# Recognizing a helix and its neighbouring loops on glutathione peroxidase

The site on glutathione peroxidase posed a problem of mixed chemistry. A helix presented phenylalanine and methionine among acidic and basic side chains, while the adjoining loops offered arginines, nonpolar groups and exposed backbone. A partner for such a surface must bury hydrocarbon while compensating any polar groups that it deprives of water.

Target sequence: MSDVYSYSLETSKGELKLADYKDKNILIVNVASRCGLTPQYKDLQALSDNYPQLEIVGQPCNQFKAQEPGTDDEILQFCQMKYGVTFPIARKGDVNGPQATPLYQYLKSHSEPPVHDIDWNFSKFLVKPGGKITWFPARSTKVADVEAAL

Starting minibinder, 74 residues: LKKKIAQAVFKIEDKVYADDDVSYADDPEMNKAYALFLIFLTAPDDDEEAIANAEEYKRVLQKKLKKKKKKKKR

The two are predicted to dock like this:
């Protein structure tokens, strides 16, 4: 596994191979349905609608105060019904600790700055064309900060 | 009917979370009611027991919202 583009995710839209998006910005966001930040789905959807050269992927994660308790299908139904989400939603998985997904292990160790632990729900990694990875911490950044970096 | 019920629940849910970053993850009543609501979200449109699940979550949300308003008026 020599770069970020060697990874893929299982999503609501099937397998998402990052290699298919080398020429696009890729935004990878750990998400939850029961968080005070959950309304950020509205901003993420708007960003997706407004930037055709951006691919957004939501990674449901239950590690932050157990705020994503549902099954994969329940999570998807929530996102679609409440927020009209049309971008891919991955299978629920860990982002911290020894069971963190291979993609999240890579993102954390290769971001600028490097990340030891993801801080909260709705933390974001932006992958620029060419594979540069920037971390946007959940508690100190907003979707508008990501938009400014596109 | 399912969409209409879900939308009514979501409107109240938005108000419960609007004023605070307080998590309800340690609230057993909310956790149980939310789990019932998730069953409703995935159930067939004509499932009457699922509708009752959504109404229970709505009731619990309204209870939490009423409690928040009392705290603000102190």
């Amino acid at each position: 596994m020599s770069d970020v583009y060697s990874y893929s995710l299982e999503t609501s839209k099937g397998e998402l191979k990052l290699a298919d998006y080398k020429d696009k910005n890729i935004l990878i966001v750990n998400v939850a349905s029961r968080c005070g930040l959950t309304p950020q789905y509205k901003d993420l959807q708007a960003l997706s609608d407004n930037y055709p050269q951006l691919e957004i992927v939501g990674q449901p994660c239950n590690q932050f105060k157990a705020q994503e308790p549902g099954t994969d299908d329940e999570i998807l139904q929530f996102c679609q019904m409440k927020y009209g989400v049309t971008f891919p939603i991955a299978r629920k998985g860990d982002v911290n600790g020894p069971q963190a997904t291979p993609l999240y292990q890579y993102l954390k160790s290769h971001s600028e700055p490097p990340v030891h632990d993801i801080d909260w729900n709705f933390s974001k990694f932006l992958v620029k064309p060419g594979g540069k990875i920037t971390w946007f911490p959940a508690r100190s950044t907003k979707v508008a900060d990501v938009e400014a970096a596109l | 009917l399912k969409k209409k019920i879900a939308q009514a629940v979501f409107k109240i849910e938005d108000k419960v979370y609007a004023d605070d970053d307080v998590s309800y993850a340690d609230d057993p009543e909310m956790n149980k009611a939310y789990a019932l609501f998730l069953i409703f979200l995935t159930a067939p449109d004509d499932d009457e027991e699922a509708i009752a699940n959504a109404e229970e979550y709505k009731r619990v949300l309204q209870k939490k919202l009423k409690k928040k308003k009392k705290k603000k008026k102190r």

All structures and binding changes described here were computed rather than measured. Each variant was made from the template, the best design up to that point, and compared with it. Mutations were carried forward only when they improved on it.

## Aromatic residues on the binder's helices

The F10L mutation altered the binder's first helix, where F10 lay against target residues F78, M81 and K82. Predicted binding after F10L was far weaker, and the variant could not be placed reliably on the target. Leucine is also hydrophobic, so the size and flat face of the ring probably mattered.

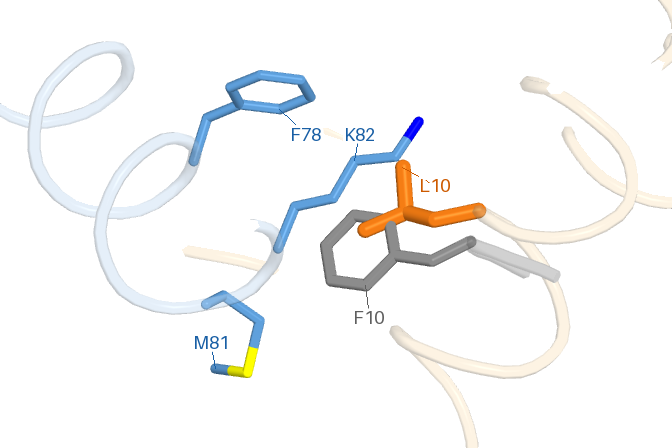
F10L beside target F78, M81 and K82, with the old side chain gray, the new one orange and target residues blue. These views use one predicted model apiece and draw its polar contacts as dashes; some don't hold up in repeat predictions, and the text doesn't count them.

Y34V replaced a tyrosine on the second helix that rested on the target's R34 and P69. According to the structural model, it decreased binding. Valine only grazed those residues, and binder N31 lost its hydrogen bond to target R34. Binder E13 gained a salt bridge to that arginine, and D20 and V22 gained backbone hydrogen bonds to target Q67, but these apparently could not replace the ring's packing.

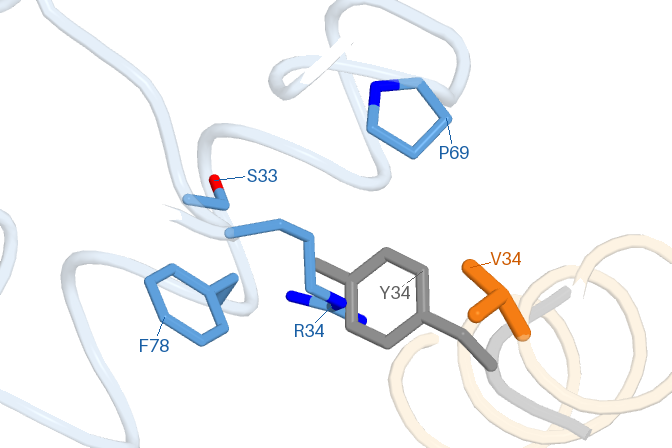
Y34V with target S33, R34, P69 and F78.

## The connecting loop and its flanks

D21E and A25M changed the binder's loop, where D21 had no lasting contact and A25 brushed target K65 and A66. In the model, this variant looked like neither a better nor a worse binder than the template. E21 remained free, while M25 settled against target R34, K65 and Q67. Contact with such flexible, polar side chains may have been worth little.

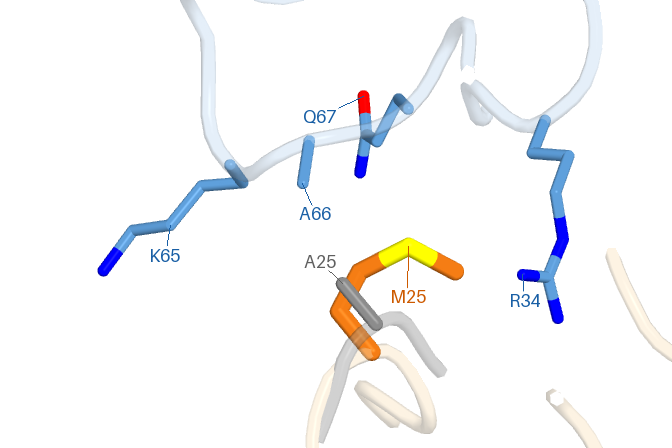
A25M with target R34, K65, A66 and Q67.

D21H changed the same free aspartate, and the accompanying L38K replaced a leucine lying against target E74. Recognition was predicted to deteriorate. H21 skimmed target W120 and R139, and binder V22 gained a backbone hydrogen bond to target Q67. K38 still touched E74 but formed no salt bridge, so its charge may have been partly buried without compensation, although either mutation could have been responsible.

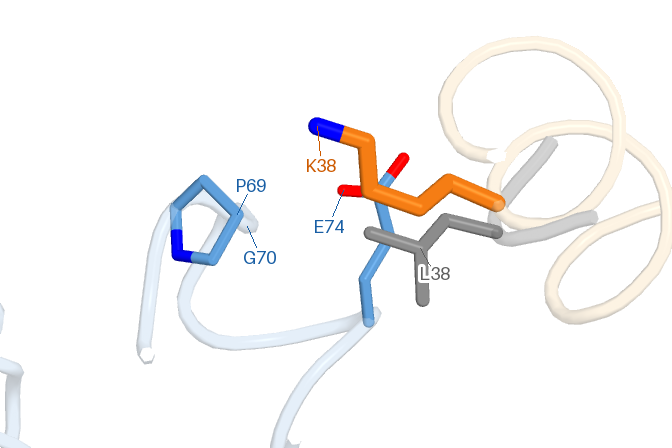
L38K with target P69, G70 and E74.

D14E and Y17L altered an aspartate paired with target K82 and a tyrosine resting on target R34. The template was expected to remain the better binder. E14 turned to target P39 and formed a salt bridge with K42. L17 kept contact with R34 and made a main-chain hydrogen bond to target G36, while binder D20 met target L37. These gains perhaps failed to repay the loss of the ring or the original ion pair.

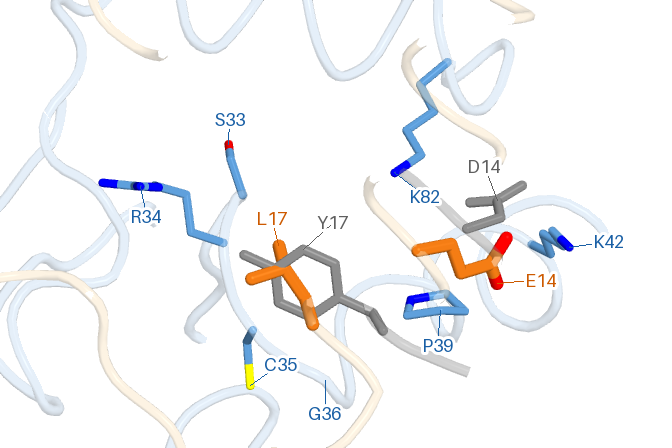
Y17L and D14E with target R34, G36, P39, K42 and K82.

## Along the target helix

T42V exchanged a hydroxyl for a methyl group where the binder's second helix met target E74 and Q77. Computed binding after T42V was stronger, and this variant became the template. V42 kept those contacts and also reached target D73. Valine has nearly the shape of threonine, and probably filled the space without the cost of burying a hydroxyl.

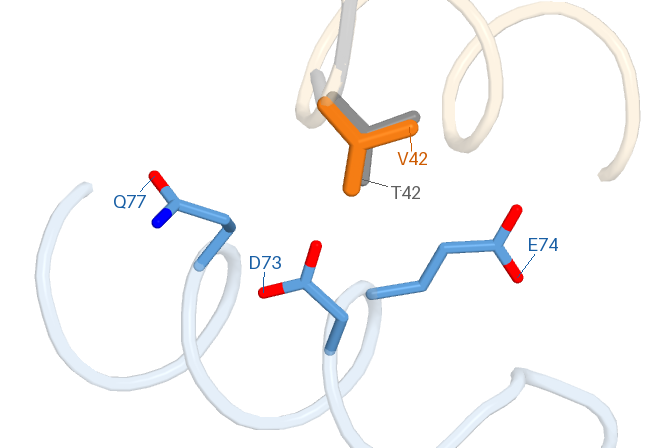
T42V with target D73, E74 and Q77.

K3Q and L38F replaced a lysine in glancing contact with target M81 and the leucine against target E74. According to the model, the pair greatly decreased binding. Q3 had no steady partner, and F38 lay along target D73, E74 and Q77. Binder Y17 and D20 gained hydrogen bonds to the target loops, but binder K2, F10 and N31 parted from target M81, F78 and R34, respectively. This suggested a shift of the whole binder, with neither mutation isolated as the cause.

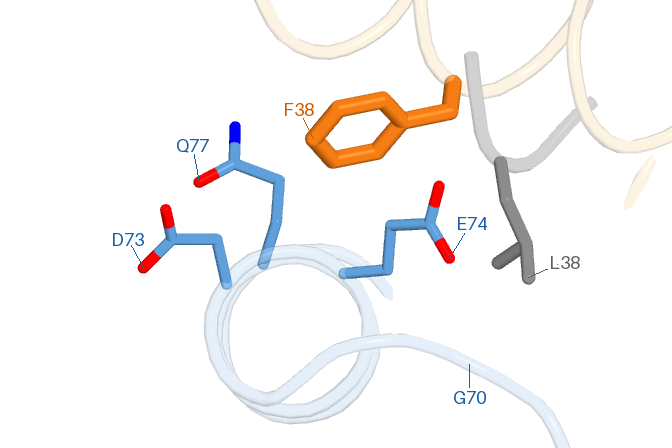
L38F with target G70, D73, E74 and Q77.

N31W and L41Y enlarged an asparagine hydrogen-bonded to target R34 and a leucine seated on target F78 and M81. The modelled variant looked like a far worse binder than the template. W31 traded the hydrogen bond for contact with target P69, Y41 extended to target Q77, and binder Y34 bonded to target S33. Binder K2, F10 and V42 lost target M81, F78 and E74, respectively, as though the added bulk had prised the helices apart.

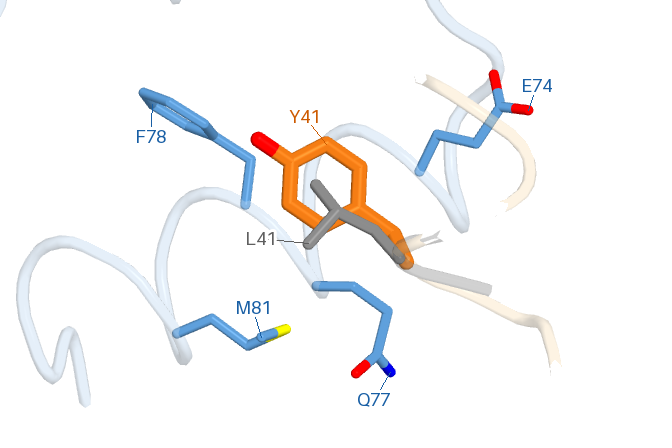
L41Y with target E74, Q77, F78 and M81.

K3Q was then made alone, at the lysine that grazed target M81. Recognition was predicted to deteriorate. Glutamine grazed M81 too, so the contacts did not explain the result. The loss was smaller than with K3Q and L38F together, suggesting that the phenylalanine had added a cost in that pairing.

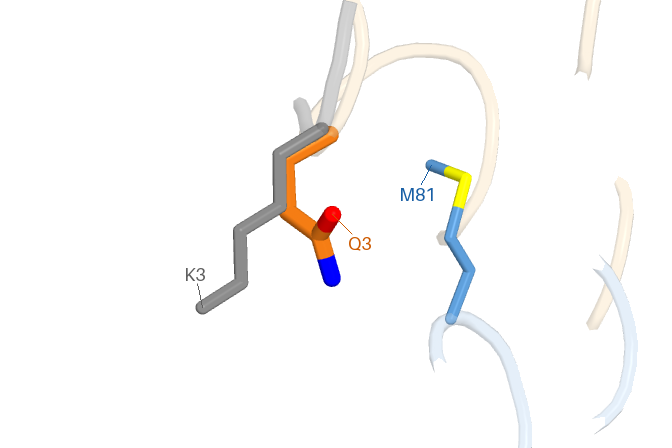
K3Q with target M81.

K2R and Y24E changed a lysine resting on target M81 and a loop tyrosine just within reach of target R34. With both made, the template was expected to be the better binder. R2 only brushed target Q77 and M81, binder K3 moved against M81, and E24 stayed marginal to R34. Looser packing at position 2 was a possible cause, though the mutations were not separated.

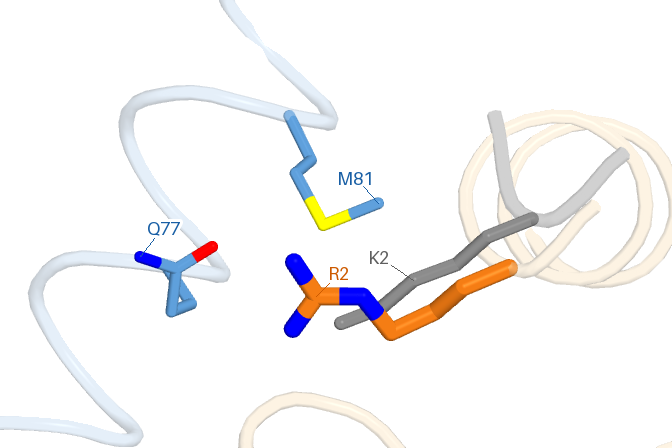
K2R with target Q77 and M81.

F10I and L38H replaced the ring on target F78, M81 and K82 and the leucine beside target E74. Predicted binding afterwards was far weaker, and no dependable arrangement of the complex emerged. The result echoed F10L, consistent with an aliphatic side chain being a poor substitute for the ring, although the histidine may have contributed.

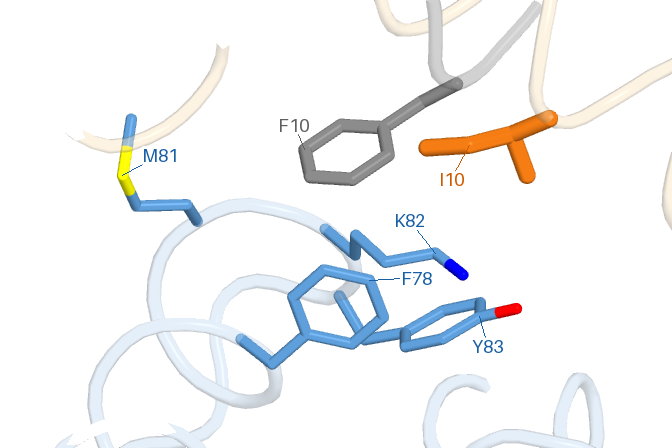
F10I with target F78, M81, K82 and Y83.

F10R put a charge in place of the same ring, while E13D shortened a glutamate paired with target K82. According to the structural model, the two sharply decreased binding, leaving the binder's position uncertain. Arginine plausibly suited neither the nonpolar patch nor the nearby lysine, and aspartate may have fallen short of the salt bridge.

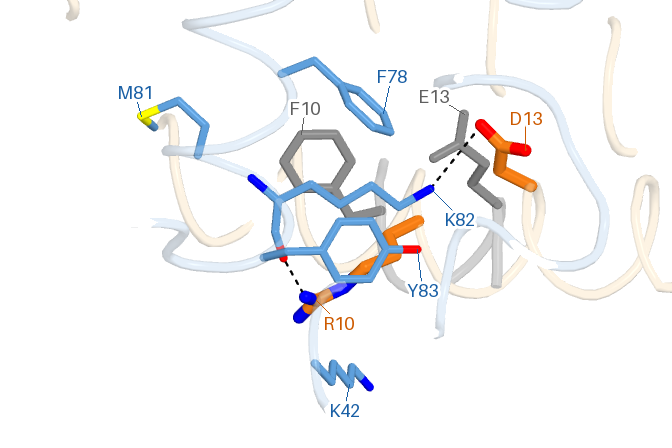
F10R and E13D with target K42, F78, M81, K82 and Y83.

## The binder's loop and second helix

A25E lengthened the loop alanine that lightly touched target K65. In the prediction, this variant looked about as good a binder as the template, which was retained. E25 leaned on target A66 without forming a salt bridge to the lysine. As with methionine, extra contact from this position seemed to count for little.

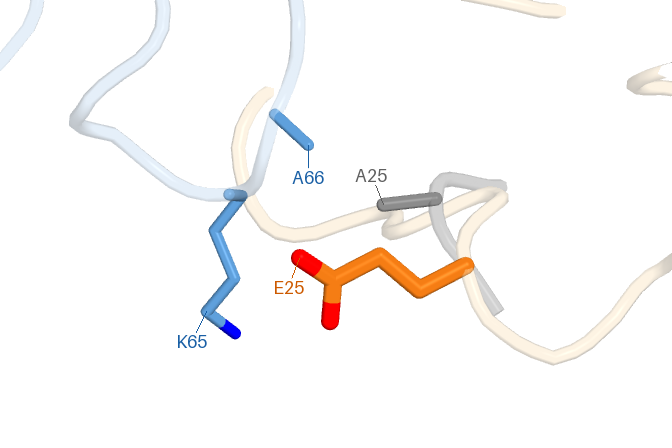
A25E with target K65 and A66, the old binder laid onto the new pose.

V9I and V42I enlarged two valines, the first without a steady partner and the second against target D73, E74 and Q77. Recognition was expected to worsen. I9 stayed uninvolved and I42 lost D73. Binder L41 left target M81 and made a backbone hydrogen bond to Q77, while binder Y17 and D20 gained polar links to target G36 and R139. Isoleucine may have been too large at position 42, though V9I could not be excluded.

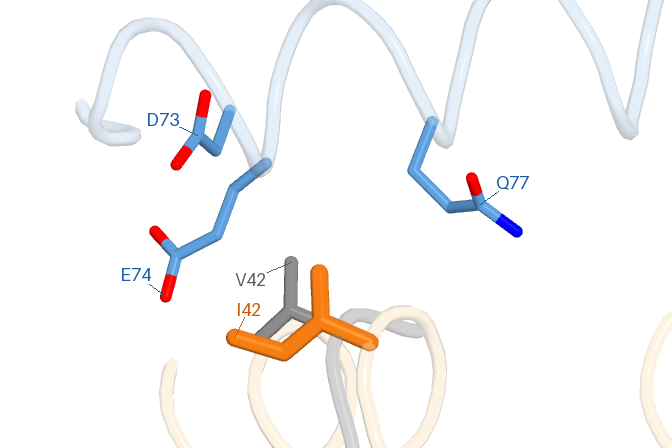
V42I with target D73, E74 and Q77.

Q7L removed an amide hydrogen-bonded to the backbone of target M81, and V42H replaced the valine on target D73, E74 and Q77. The template was predicted to be by far the better binder. L7 made no lasting contact, H42 lost Q77, and binder K2 came away from M81. Both the missing hydrogen bond and the larger, polar ring were plausible causes.

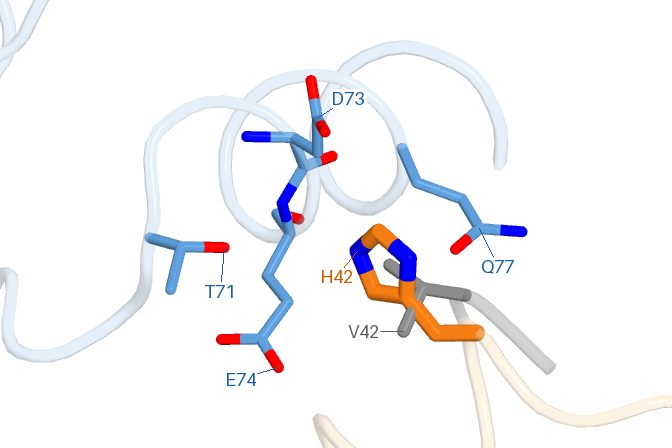
V42H with target T71, D73, E74 and Q77.

Y34T and D45E changed the tyrosine on target R34 and P69 and a loop aspartate with no stable contact. Computed binding after these mutations was weaker. E45 stayed free, T34 scarcely reached the tyrosine's partners, and binder N31 again lost its bond to R34, despite new contacts from binder E13, Y17 and D21. The resemblance to Y34V suggested that the ring both supplied packing and supported the neighbouring hydrogen bond.

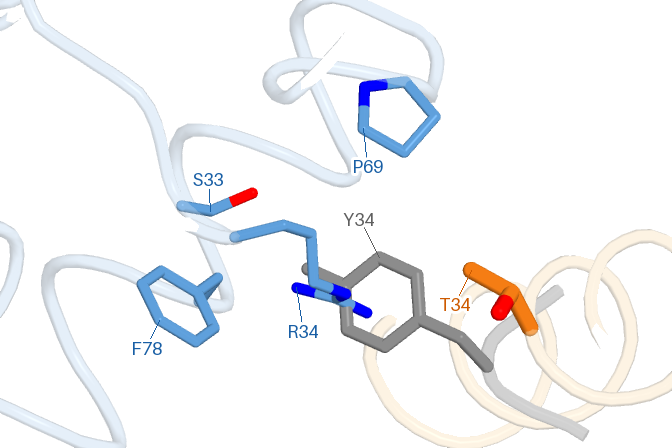
Y34T with target S33, R34, P69 and F78.

D20I and L38F replaced a loop aspartate lying on target G36 and the leucine against target E74. According to the structural model, they increased binding, and the variant became the template. I20 covered target C35, G36 and L37 and made a backbone hydrogen bond to target Q67, while binder Y17 gained a main-chain bond to G36. Isoleucine probably suited this uncharged stretch better than a carboxylate.

F38 now nestled among target S33, G70, E74 and F78, a different seat from the one it took alongside K3Q. Its value therefore seemed to depend on context, and neither mutation could be credited alone.

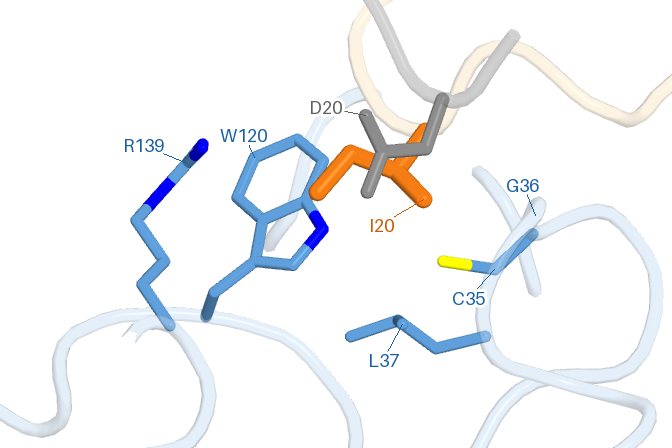
D20I with target C35, G36, L37, W120 and R139, the old binder laid onto the new pose.

## The ends of the binder

K72A removed a lysine near the binder's C terminus that had no persistent contact with the target. The modelled variant looked like a much worse binder than the template. A72 was equally detached, yet binder I20 lost its backbone bond to target Q67, and binder F38 lost target G70. Local contacts did not explain how this distant change acted.

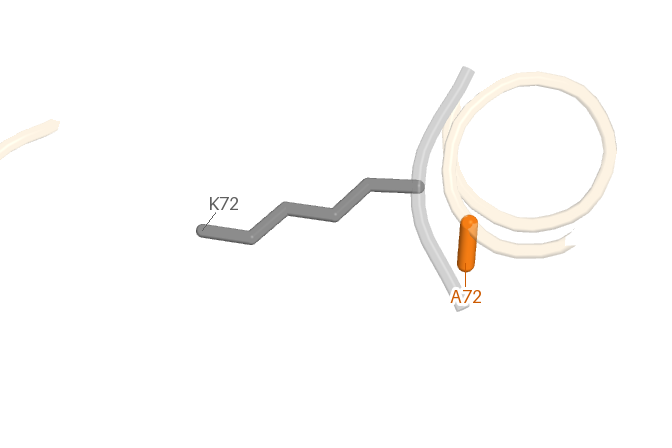
K72A, with no target residue close enough to be drawn.

K3Q was made again in the current template, where the lysine had no steady contact with the target. Recognition was predicted to deteriorate severely, and the complex could not be modelled with confidence. Lost positive charge might have linked this result to K72A, but the contacts offered no explanation.

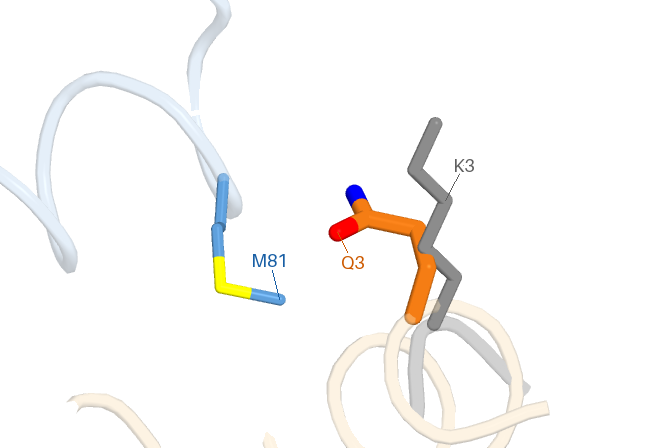
K3Q with target M81, the variant laid onto the earlier design's pose.

## The interface as a whole

The best design carried T42V, D20I and L38F. It was predicted to bind far better than the starting design, and its interface was modelled with confidence.

Final sequence: LKKKIAQAVFKIEDKVYADIDVSYADDPEMNKAYALFFIFLVAPDDDEEAIANAEEYKRVLQKKLKKKKKKKKR

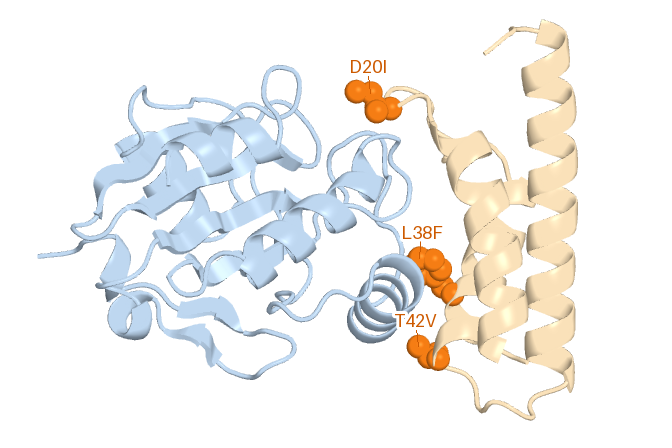
The final complex, with the target pale blue, the binder pale orange and the side chains changed by D20I, L38F and T42V as orange spheres.

Against the target helix, the predictions favored phenylalanine at binder position 10, sharing target F78 and M81 with binder L41, and a compact, nonpolar valine at position 42. Polar contacts bordered this patch: binder Q7 bonded to the backbone of M81, and binder E13 and D14 paired with target K82, although none of these three was mutated alone.

Against the target loops, they favored tyrosine at binder position 34, with binder Y17 and N31 hydrogen-bonding to target R34. Isoleucine at position 20 and phenylalanine at 38 were favored as a pair. In that design, the binder's loop from I20 to S23 held target K65 and Q67 through hydrogen bonds involving backbone, and binder D21 paired with target R139.

The predictions argued against aliphatic or charged replacements at binder position 10, small side chains at 34, larger ones at 42, and added bulk at 31 and 41 together. They also favored keeping binder K3 and K72, for reasons the structures did not reveal. Position 25 tolerated change without benefit, and new contacts elsewhere generally did not make up for losing the aromatic packing.